A protein surface rich in charged and polar side chains is hard to grip. Water already satisfies these groups, so a binder must make up for the hydrogen bonds it displaces while finding enough nonpolar surface to bury. The site considered here, on a bacterial GatB/YqeY domain protein, poses this problem across several helices and an adjoining loop.

The target sequence is: MSLKERLTEDMKQAMKSKEAGKLHLSVIRMVRANIKNVEIDSKQELSDDGVLDVVAKEVKMRRDSIEEFKKGNRPDLVENLEQEVAILMNYLPEQLSEAEVRTLVEQAVVEAKAVSPKDMGKVMAVLMPKVKGRADGKLVNTIVRELLNQ

The binder is a nanobody, whose starting sequence is: QVQLVESGGGMVQPGGSLRLSCAASGFTIAFFPMAWVRRAPGKGPEWVSTIMALSGGTFYADSVKGRFTISRDNAKNTLYLQMNSLKPEDTALYYCARYSATNELPRSLDFMYWGQGTQVTVSS

Modelled complex:
């Protein structure tokens, strides 16, 4: 079952559940709208990989907002965003731990023959396909910078 | 009021099977990631399995992969754990749990609600 088909079926279930499904329905509708906008702009139907990109972007946006609200002492605004992230995570692959990300970064540095921060682009080119949708981009960047500044 | 009630535990010989049930009330189980967690005698909680909301899929600890199957029946608002090829090491109190809202799914032990547990004993 494709991600687009999963989103459609989940939307139907959320609609049937009325109030209990309200937040899921809102999130799924937003994802489906963003998929359509990308398809209109690109004039192509998105594959699962393209849908995954849309979902991962929506997770990143919410994680950034959560960080801002925590810094601004607004935990009242964080709870709803965390619930939305949890819903979006249904459509992403199993997430990598920090240790797993570190291992992949180490391998990418070796593969790219990276020796300094100037090599960041080469490392990211090797690394991105392996961490796409599976890790927080901020964590990945932190670890890459850490290893390239040694 | 959220309530989780486990059942289906018991004594079984090694190699046997059991099916655990967790009846949920106060929320619609299909919209929340749910887990089975176990506590062996003298040990802390161990994550066993997770089922994600809606179409999100299932995940298993390495120690139970291929032997245990998590599922739910949305019409009955009930979570299940089918346990096959049971070993003495599977002896534990098994809890059904609903996650807190968190980014660390599926292996998180951060739960908002827990059941009372159902005892599984695997011995000769």
């Amino acid at each position: 079952m494709s991600l687009k088909e999963r989103l459609t079926e989940d939307m139907k279930q959320a609609m049937k559940s009325k109030e209990a499904g309200k937040l899921h329905l809102s999130v799924i509708r937003m994802v489906r709208a963003n998929i359509k906008n990308v398809e209109i702009d690109s004039k192509q139907e998105l594959s699962d990989d393209g849908v995954l990109d849309v979902v991962a972007k929506e997770v990143k946006m919410r994680r950034d907002s959560i960080e801002e609200f925590k810094k601004g002492n607004r935990p009242d605004l964080v709870e709803n965003l965390e619930q939305e992230v949890a819903i979006l995570m249904n459509y992403l692959p199993e997430q990598l731990s920090e240790a797993e990300v570190r291992t992949l970064v180490e391998q990418a540095v070796v593969e790219a023959k990276a020796v300094s921060p100037k090599d960041m682009g080469k490392v990211m080119a090797v690394l991105m396909p392996k961490v796409k949708g599976r890790a927080d981009g901020k964590l990945v960047n932190t670890i890459v910078r850490e290893l390239l500044n040694q | 009021q959220v309530q989780l009630v486990e059942s289906g535990g018991g004594m079984v010989q090694p190699g046997g099977s059991l099916r655990l049930s967790c009846a949920a009330s106060g929320f619609t189980i299909a919209f929340f990631p749910m887990a089975w967690v176990r506590r062996a005698p003298g040990k802390g909680p161990e994550w066993v399995s997770t089922i994600m909301a809606l179409s999100g899929g299932t995940f298993y600890a390495d120690s139970v992969k291929g032997r245990f199957t998590i599922s739910r029946d949305n019409a009955k608002n009930t979570l299940y754990l089918q346990m096959n090829s049971l070993k003495p090491e599977d002896t534990a109190l098994y809890y059904c749990a609903r996650y807190s809202a968190t980014n660390e799914l599926p292996r998180s032990l951060d739960f908002m609600y827990w059941g009372q547990g159902t005892q599984v004993t695997v011995s000769s």

Residues are numbered sequentially along each chain, not by an antibody scheme. Every structure and effect described here is computed rather than measured, and reflects how a predicted interface is rated.

All three binding loops of the starting design reach the target. In CDR1, F31 lies against target A14, S17, A20, G21 and H24, and its backbone hydrogen-bonds to H24. CDR2 contributes A53, L54, S55 and F59, while CDR3 contributes A101 and R107. Each variant is made from the running best and compared with it, beginning with this design.

F59N, in CDR2, gives a far poorer predicted binder. The phenylalanine rests against E94 in the target's loop, whereas the asparagine variant cannot be placed reliably on the target. Glutamate has a short hydrocarbon stem beneath its charge, and a broad ring probably covers that stem better than a small polar amide can. F59 is kept.

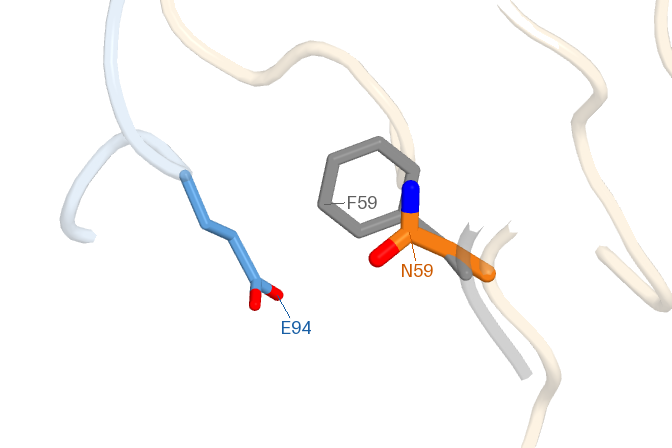
F59N beside target E94, with the old side chain in gray, the new one in orange and the target's residues in blue. Here and below, any dashes link polar atoms that lie close in one sampled model; the discussion ignores those that don't recur across predictions.

With S55R, also in CDR2, the nanobody is a poorer predicted binder. Serine uses both its backbone and its hydroxyl to hydrogen-bond with target R6 and D10, and it also sits against R6. The arginine variant has no dependable modelled arrangement. Although arginine could in principle pair with D10, it is probably too long for this close network, and it brings a positive charge near R6.

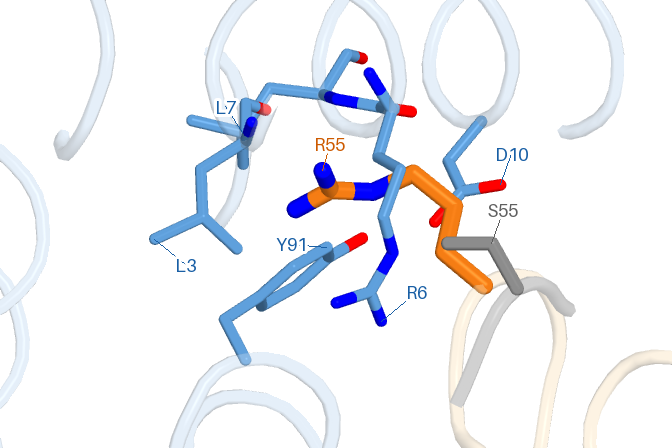
S55R laid onto the earlier design's pose, with target L3, R6, L7, D10 and Y91.

The CDR2 replacement A53T makes a poorer predicted binder. Alanine's contact is a hydrogen bond from its backbone to target N90, and with threonine the placement of the nanobody becomes uncertain. Threonine has the same backbone groups, so the likely difficulty is that its added side-chain atoms disturb the loop's close approach.

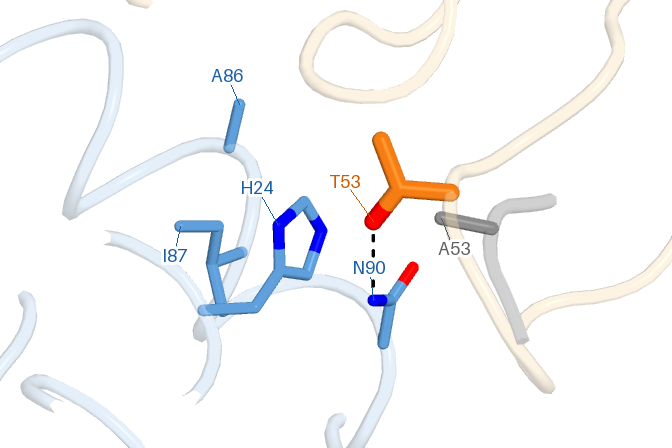
A53T among target H24, A86, I87 and N90.

One residue along, L54T yields a much poorer predicted binder. Leucine fits against target D10, Q13 and H24, close to the patch covered by the binder's F31. No trustworthy contacts can be assigned to threonine, which is shorter and more polar and presumably cannot fill the same space.

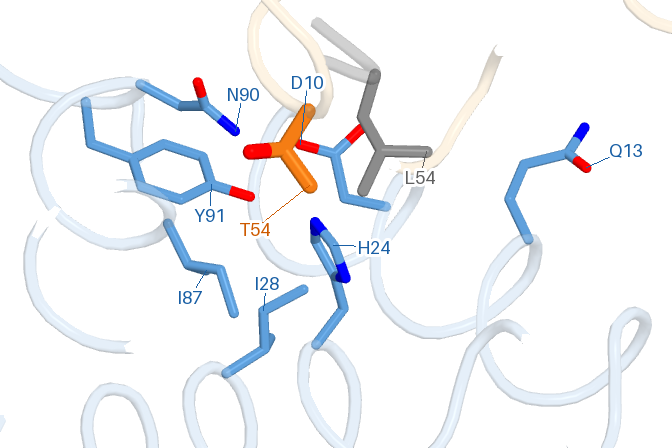
L54T laid onto the earlier pose, with target residues including D10, Q13 and H24.

In CDR3, R107H produces a far poorer predicted binder. Arginine forms a salt bridge with target E94, and the histidine variant finds no convincing fit. Histidine is shorter and mostly uncharged at neutral pH, so the result suggests that reach, positive charge or both matter beside this acidic residue.

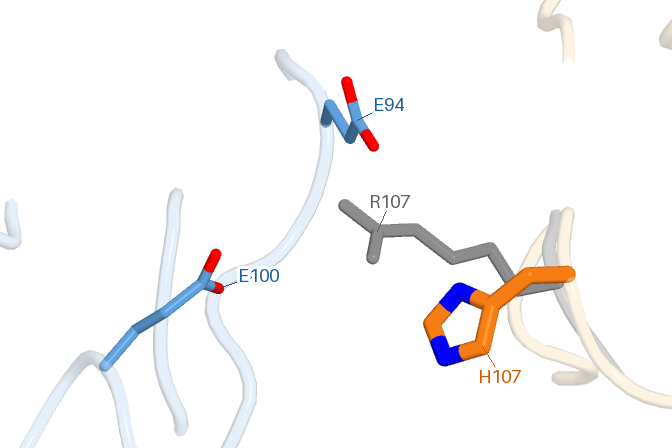
R107H laid onto the earlier pose, near target E94 and E100.

The CDR2 variant G56Y is a far poorer predicted binder. Glycine only grazes target R6 and N90, yet putting a tyrosine in its place leaves the complex poorly defined. A residue with little contact need not have free space beside it. Glycine may be useful because it takes up so little room, or because it permits backbone angles that other residues resist.

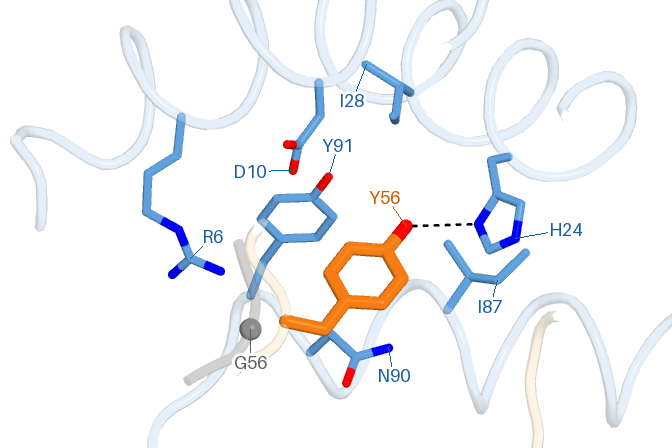
G56Y with surrounding target residues, including R6, D10, N90 and Y91.

G56K, at the same position, also gives a much poorer predicted binder. The light contact with target R6 and N90 again gives way to an uncertain placement. Repulsion from R6 could contribute, but neutral tyrosine fares badly too, which points to size or loop shape. The starting design remains the running best.

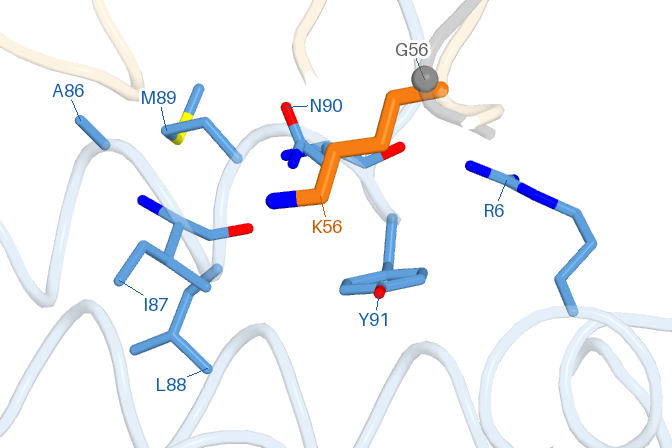
G56K laid onto the earlier pose, with target R6 and the stretch from A86 to Y91.

N103Y, in CDR3, gives a better predicted binder. Asparagine merely brushes target R63 and V85, whereas tyrosine lies against A86, M89 and Q95. Alanine and methionine offer nonpolar surface within this polar site, and an aromatic ring plausibly benefits from covering it. Other contacts shift as well: the binder's T102 now meets target H24 and its L105 meets target S97, although the backbone of F31 loses its hydrogen bond to H24. This variant becomes the running best, and Y103 is carried forward.

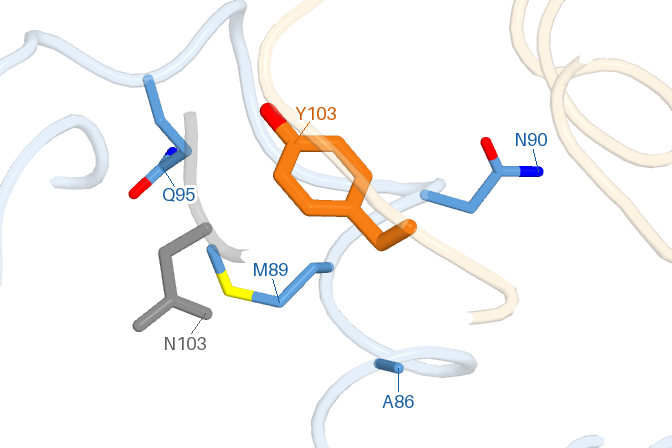
N103Y with the old binder laid onto the new pose, beside target A86, M89, N90 and Q95.

On this background, S55Y in CDR2 makes a far poorer predicted binder. Serine still hydrogen-bonds to target R6 and D10 in the running best, but the tyrosine variant has no reliable position. Both side chains carry a hydroxyl, yet tyrosine holds it at the far end of a rigid ring, probably well beyond the spot where those partners can use it.

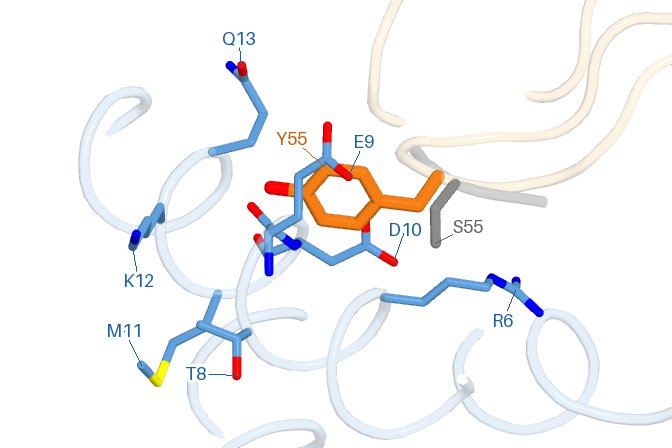
S55Y laid onto the earlier pose, with target residues including R6, D10 and Q13.

Removing that side chain with S55G likewise leaves a much poorer predicted binder. Glycine retains the backbone groups that serine offers to target R6 and D10, but the modelled complex is no longer dependable. Small size alone is therefore not enough. The hydroxyl's hydrogen bonds probably matter, and glycine may also loosen the loop.

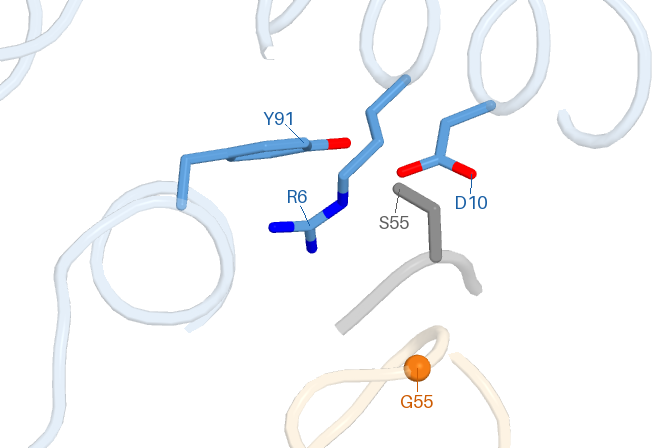
S55G beside target R6, D10 and Y91.

The CDR3 replacement L105N results in a far poorer predicted binder. Leucine leans on Q95 and S97 in the target's loop, while the asparagine variant cannot be positioned with confidence. Polar neighbors do not guarantee that any polar side chain will suit them, and the small amide may offer too little packing surface to repay the cost of shedding its water.

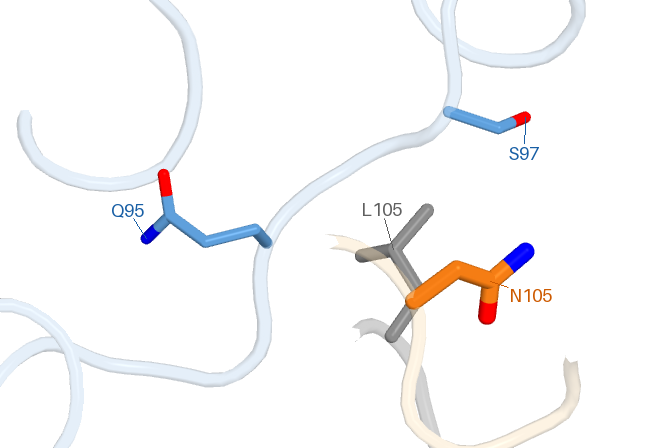
L105N laid onto the earlier pose, next to target Q95 and S97.

With G56Q in CDR2, the design is a far poorer predicted binder. Glutamine could in principle hydrogen-bond to target R6 or N90, which glycine only skims, but no well-defined complex emerges. A flexible, uncharged side chain thus seems as hard to accommodate here as an aromatic or a basic one.

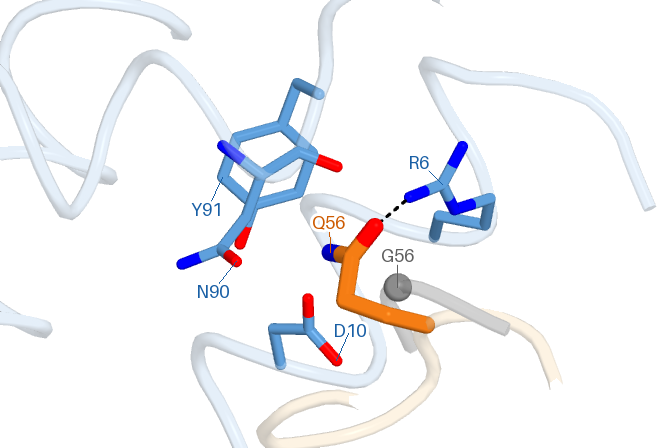
G56Q among target R6, D10, N90 and Y91.

Next door, S55D gives a much poorer predicted binder. Serine's bonds to target R6 and D10 are replaced by no contacts that can be trusted. Aspartate might attract R6 but would tend to repel D10, the reverse of the difficulty that arginine faces. A neutral hydroxyl, able both to donate and to accept hydrogen bonds, appears better suited to a pair of opposite charges.

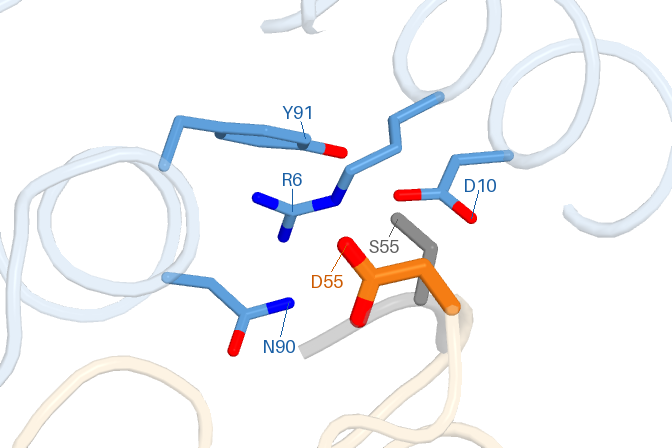
S55D laid onto the earlier pose, with target R6, D10, N90 and Y91.

The variant G56L is a far poorer predicted binder. In place of glycine's glancing approach to target R6 and N90, there is again no settled arrangement. Aromatic, basic, polar and aliphatic side chains all give the same result, which strengthens the inference that this part of CDR2 needs glycine's small size or backbone freedom. The running best still carries only N103Y.

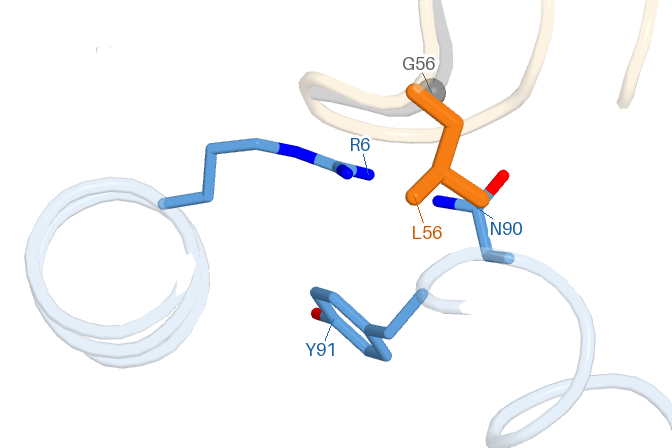
G56L laid onto the earlier pose, near target R6, N90 and Y91.

L105H, in CDR3, yields a better predicted binder. Where leucine rests on target Q95 and S97, histidine keeps the packing against Q95 and adds a hydrogen bond to that residue's backbone. Its ring may supply the surface that asparagine lacks together with a polar group that leucine lacks. Nearby, the binder's T102 gains a hydrogen bond to target H24 and contacts with A86 and I87, while its P106 loses contact with target E94, so the benefit may be spread along the loop. H105 joins Y103 in the running best.

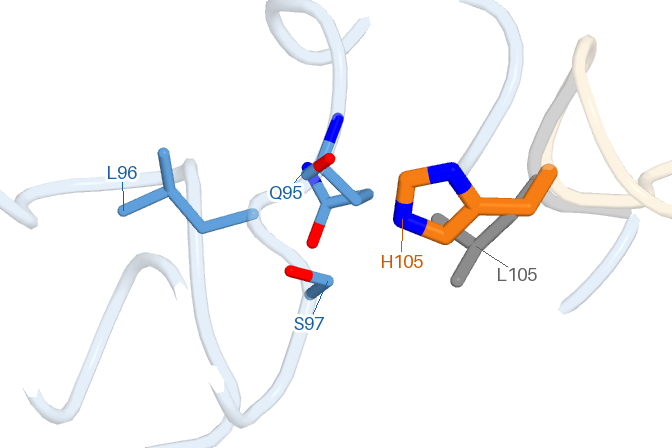
L105H beside target Q95, L96 and S97.

In CDR2, A53S produces a far poorer predicted binder. Alanine is only just in contact with target N90 in the running best, and serine forms a hydrogen bond to it. At the same time, the binder's T102 loses its hydrogen bond to target H24 and its packing against A86 and I87. The local gain seems to come at the expense of the fit of CDR3. Taken with the threonine variant, this suggests that position 53 has little tolerance for a larger, hydroxyl-bearing side chain, and alanine stays.

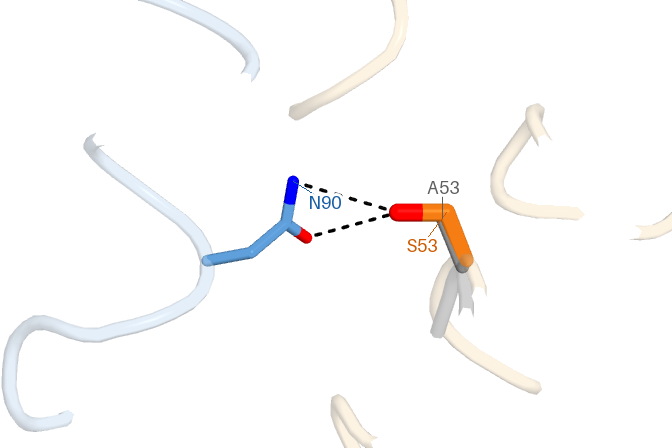
A53S next to target N90.

S55Y, now made alongside Y103 and H105, again gives a much poorer predicted binder. Serine's network with target R6 and D10 is intact before the replacement, and the placement is unreliable after it. The histidine in CDR3 evidently does not compensate for disturbing this part of CDR2.

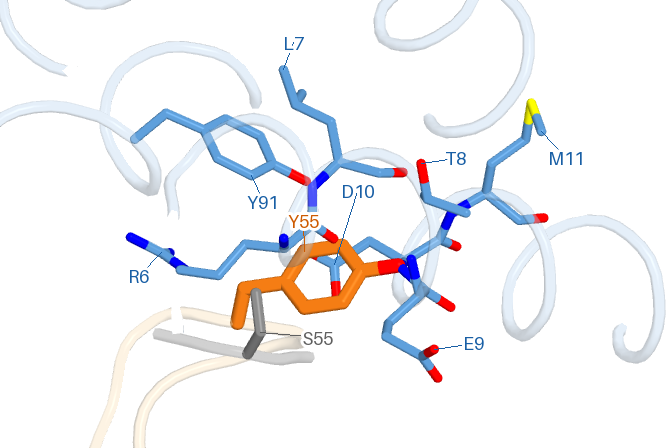
S55Y laid onto the earlier pose, with target residues including R6, D10 and Y91.

The CDR3 replacement A101P makes a better predicted binder. Alanine touches target E82 in the starting design but has no consistent contact in the running best, whereas proline sits against both E82 and Q83. Its ring adds nonpolar surface and restricts the backbone, which may hold CDR3 in a suitable shape. The binder's T102 shifts onto target E82, giving up its hydrogen bond to H24 and its packing against H24 and A86. Meanwhile, the backbones of F31 and A53 recover their hydrogen bonds to target H24 and N90, respectively. P101 is retained.

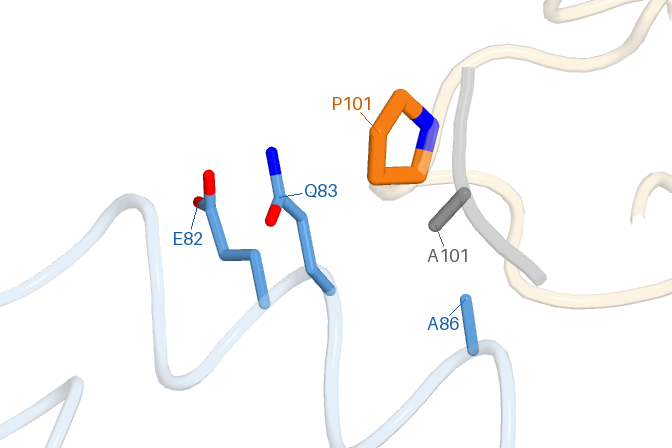
A101P with the old binder laid onto the new pose, beside target E82, Q83 and A86.

The best design overall combines A101P, N103Y and L105H, all in CDR3. It is a far better predicted binder than the starting design, and its interface is modelled with confidence.

Its sequence is: QVQLVESGGGMVQPGGSLRLSCAASGFTIAFFPMAWVRRAPGKGPEWVSTIMALSGGTFYADSVKGRFTISRDNAKNTLYLQMNSLKPEDTALYYCARYSPTYEHPRSLDFMYWGQGTQVTVSS

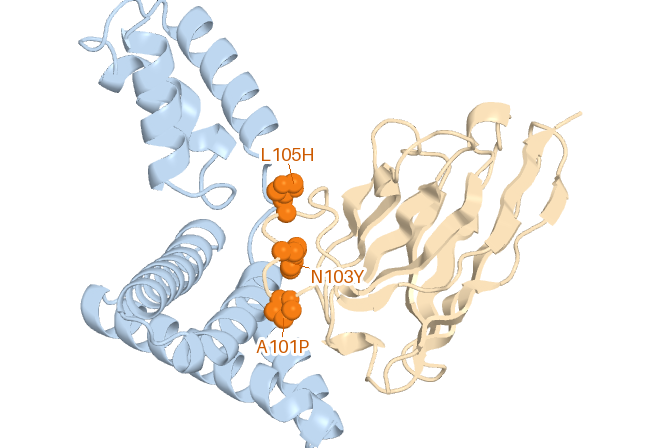
The whole final complex, with the target in pale blue, the binder in pale orange and the side chains that differ from the start as orange spheres.

For this target, the predictions favor a compact, closely fitted CDR2. That means alanine at 53 with its backbone bonded to target N90, leucine at 54 against D10, Q13 and H24, a small neutral hydroxyl at 55 serving both R6 and D10, and glycine at 56. Beside them, the binder's F31 covers the helical patch from target A14 to H24, although no variant tests its role. Target E94 is best met by an aromatic ring at binder position 59 and a long positive side chain at 107. In the final design, that arginine also pairs with target E100 and hydrogen-bonds to the backbone of Q95.

Elsewhere in CDR3, the predictions favor rings that add packing surface: proline at 101 against target E82 and Q83, tyrosine at 103 on M89, and histidine at 105 along Q95, L96 and S97. They disfavor trading the packing residues at 54, 59 or 105 for small polar ones, giving up the arginine at 107, or adding bulk at 53 or 56. They also disfavor enlarging, charging or removing the side chain at 55. On this polar surface, a new hydrogen bond is expected to help only when the surrounding loops keep their fit.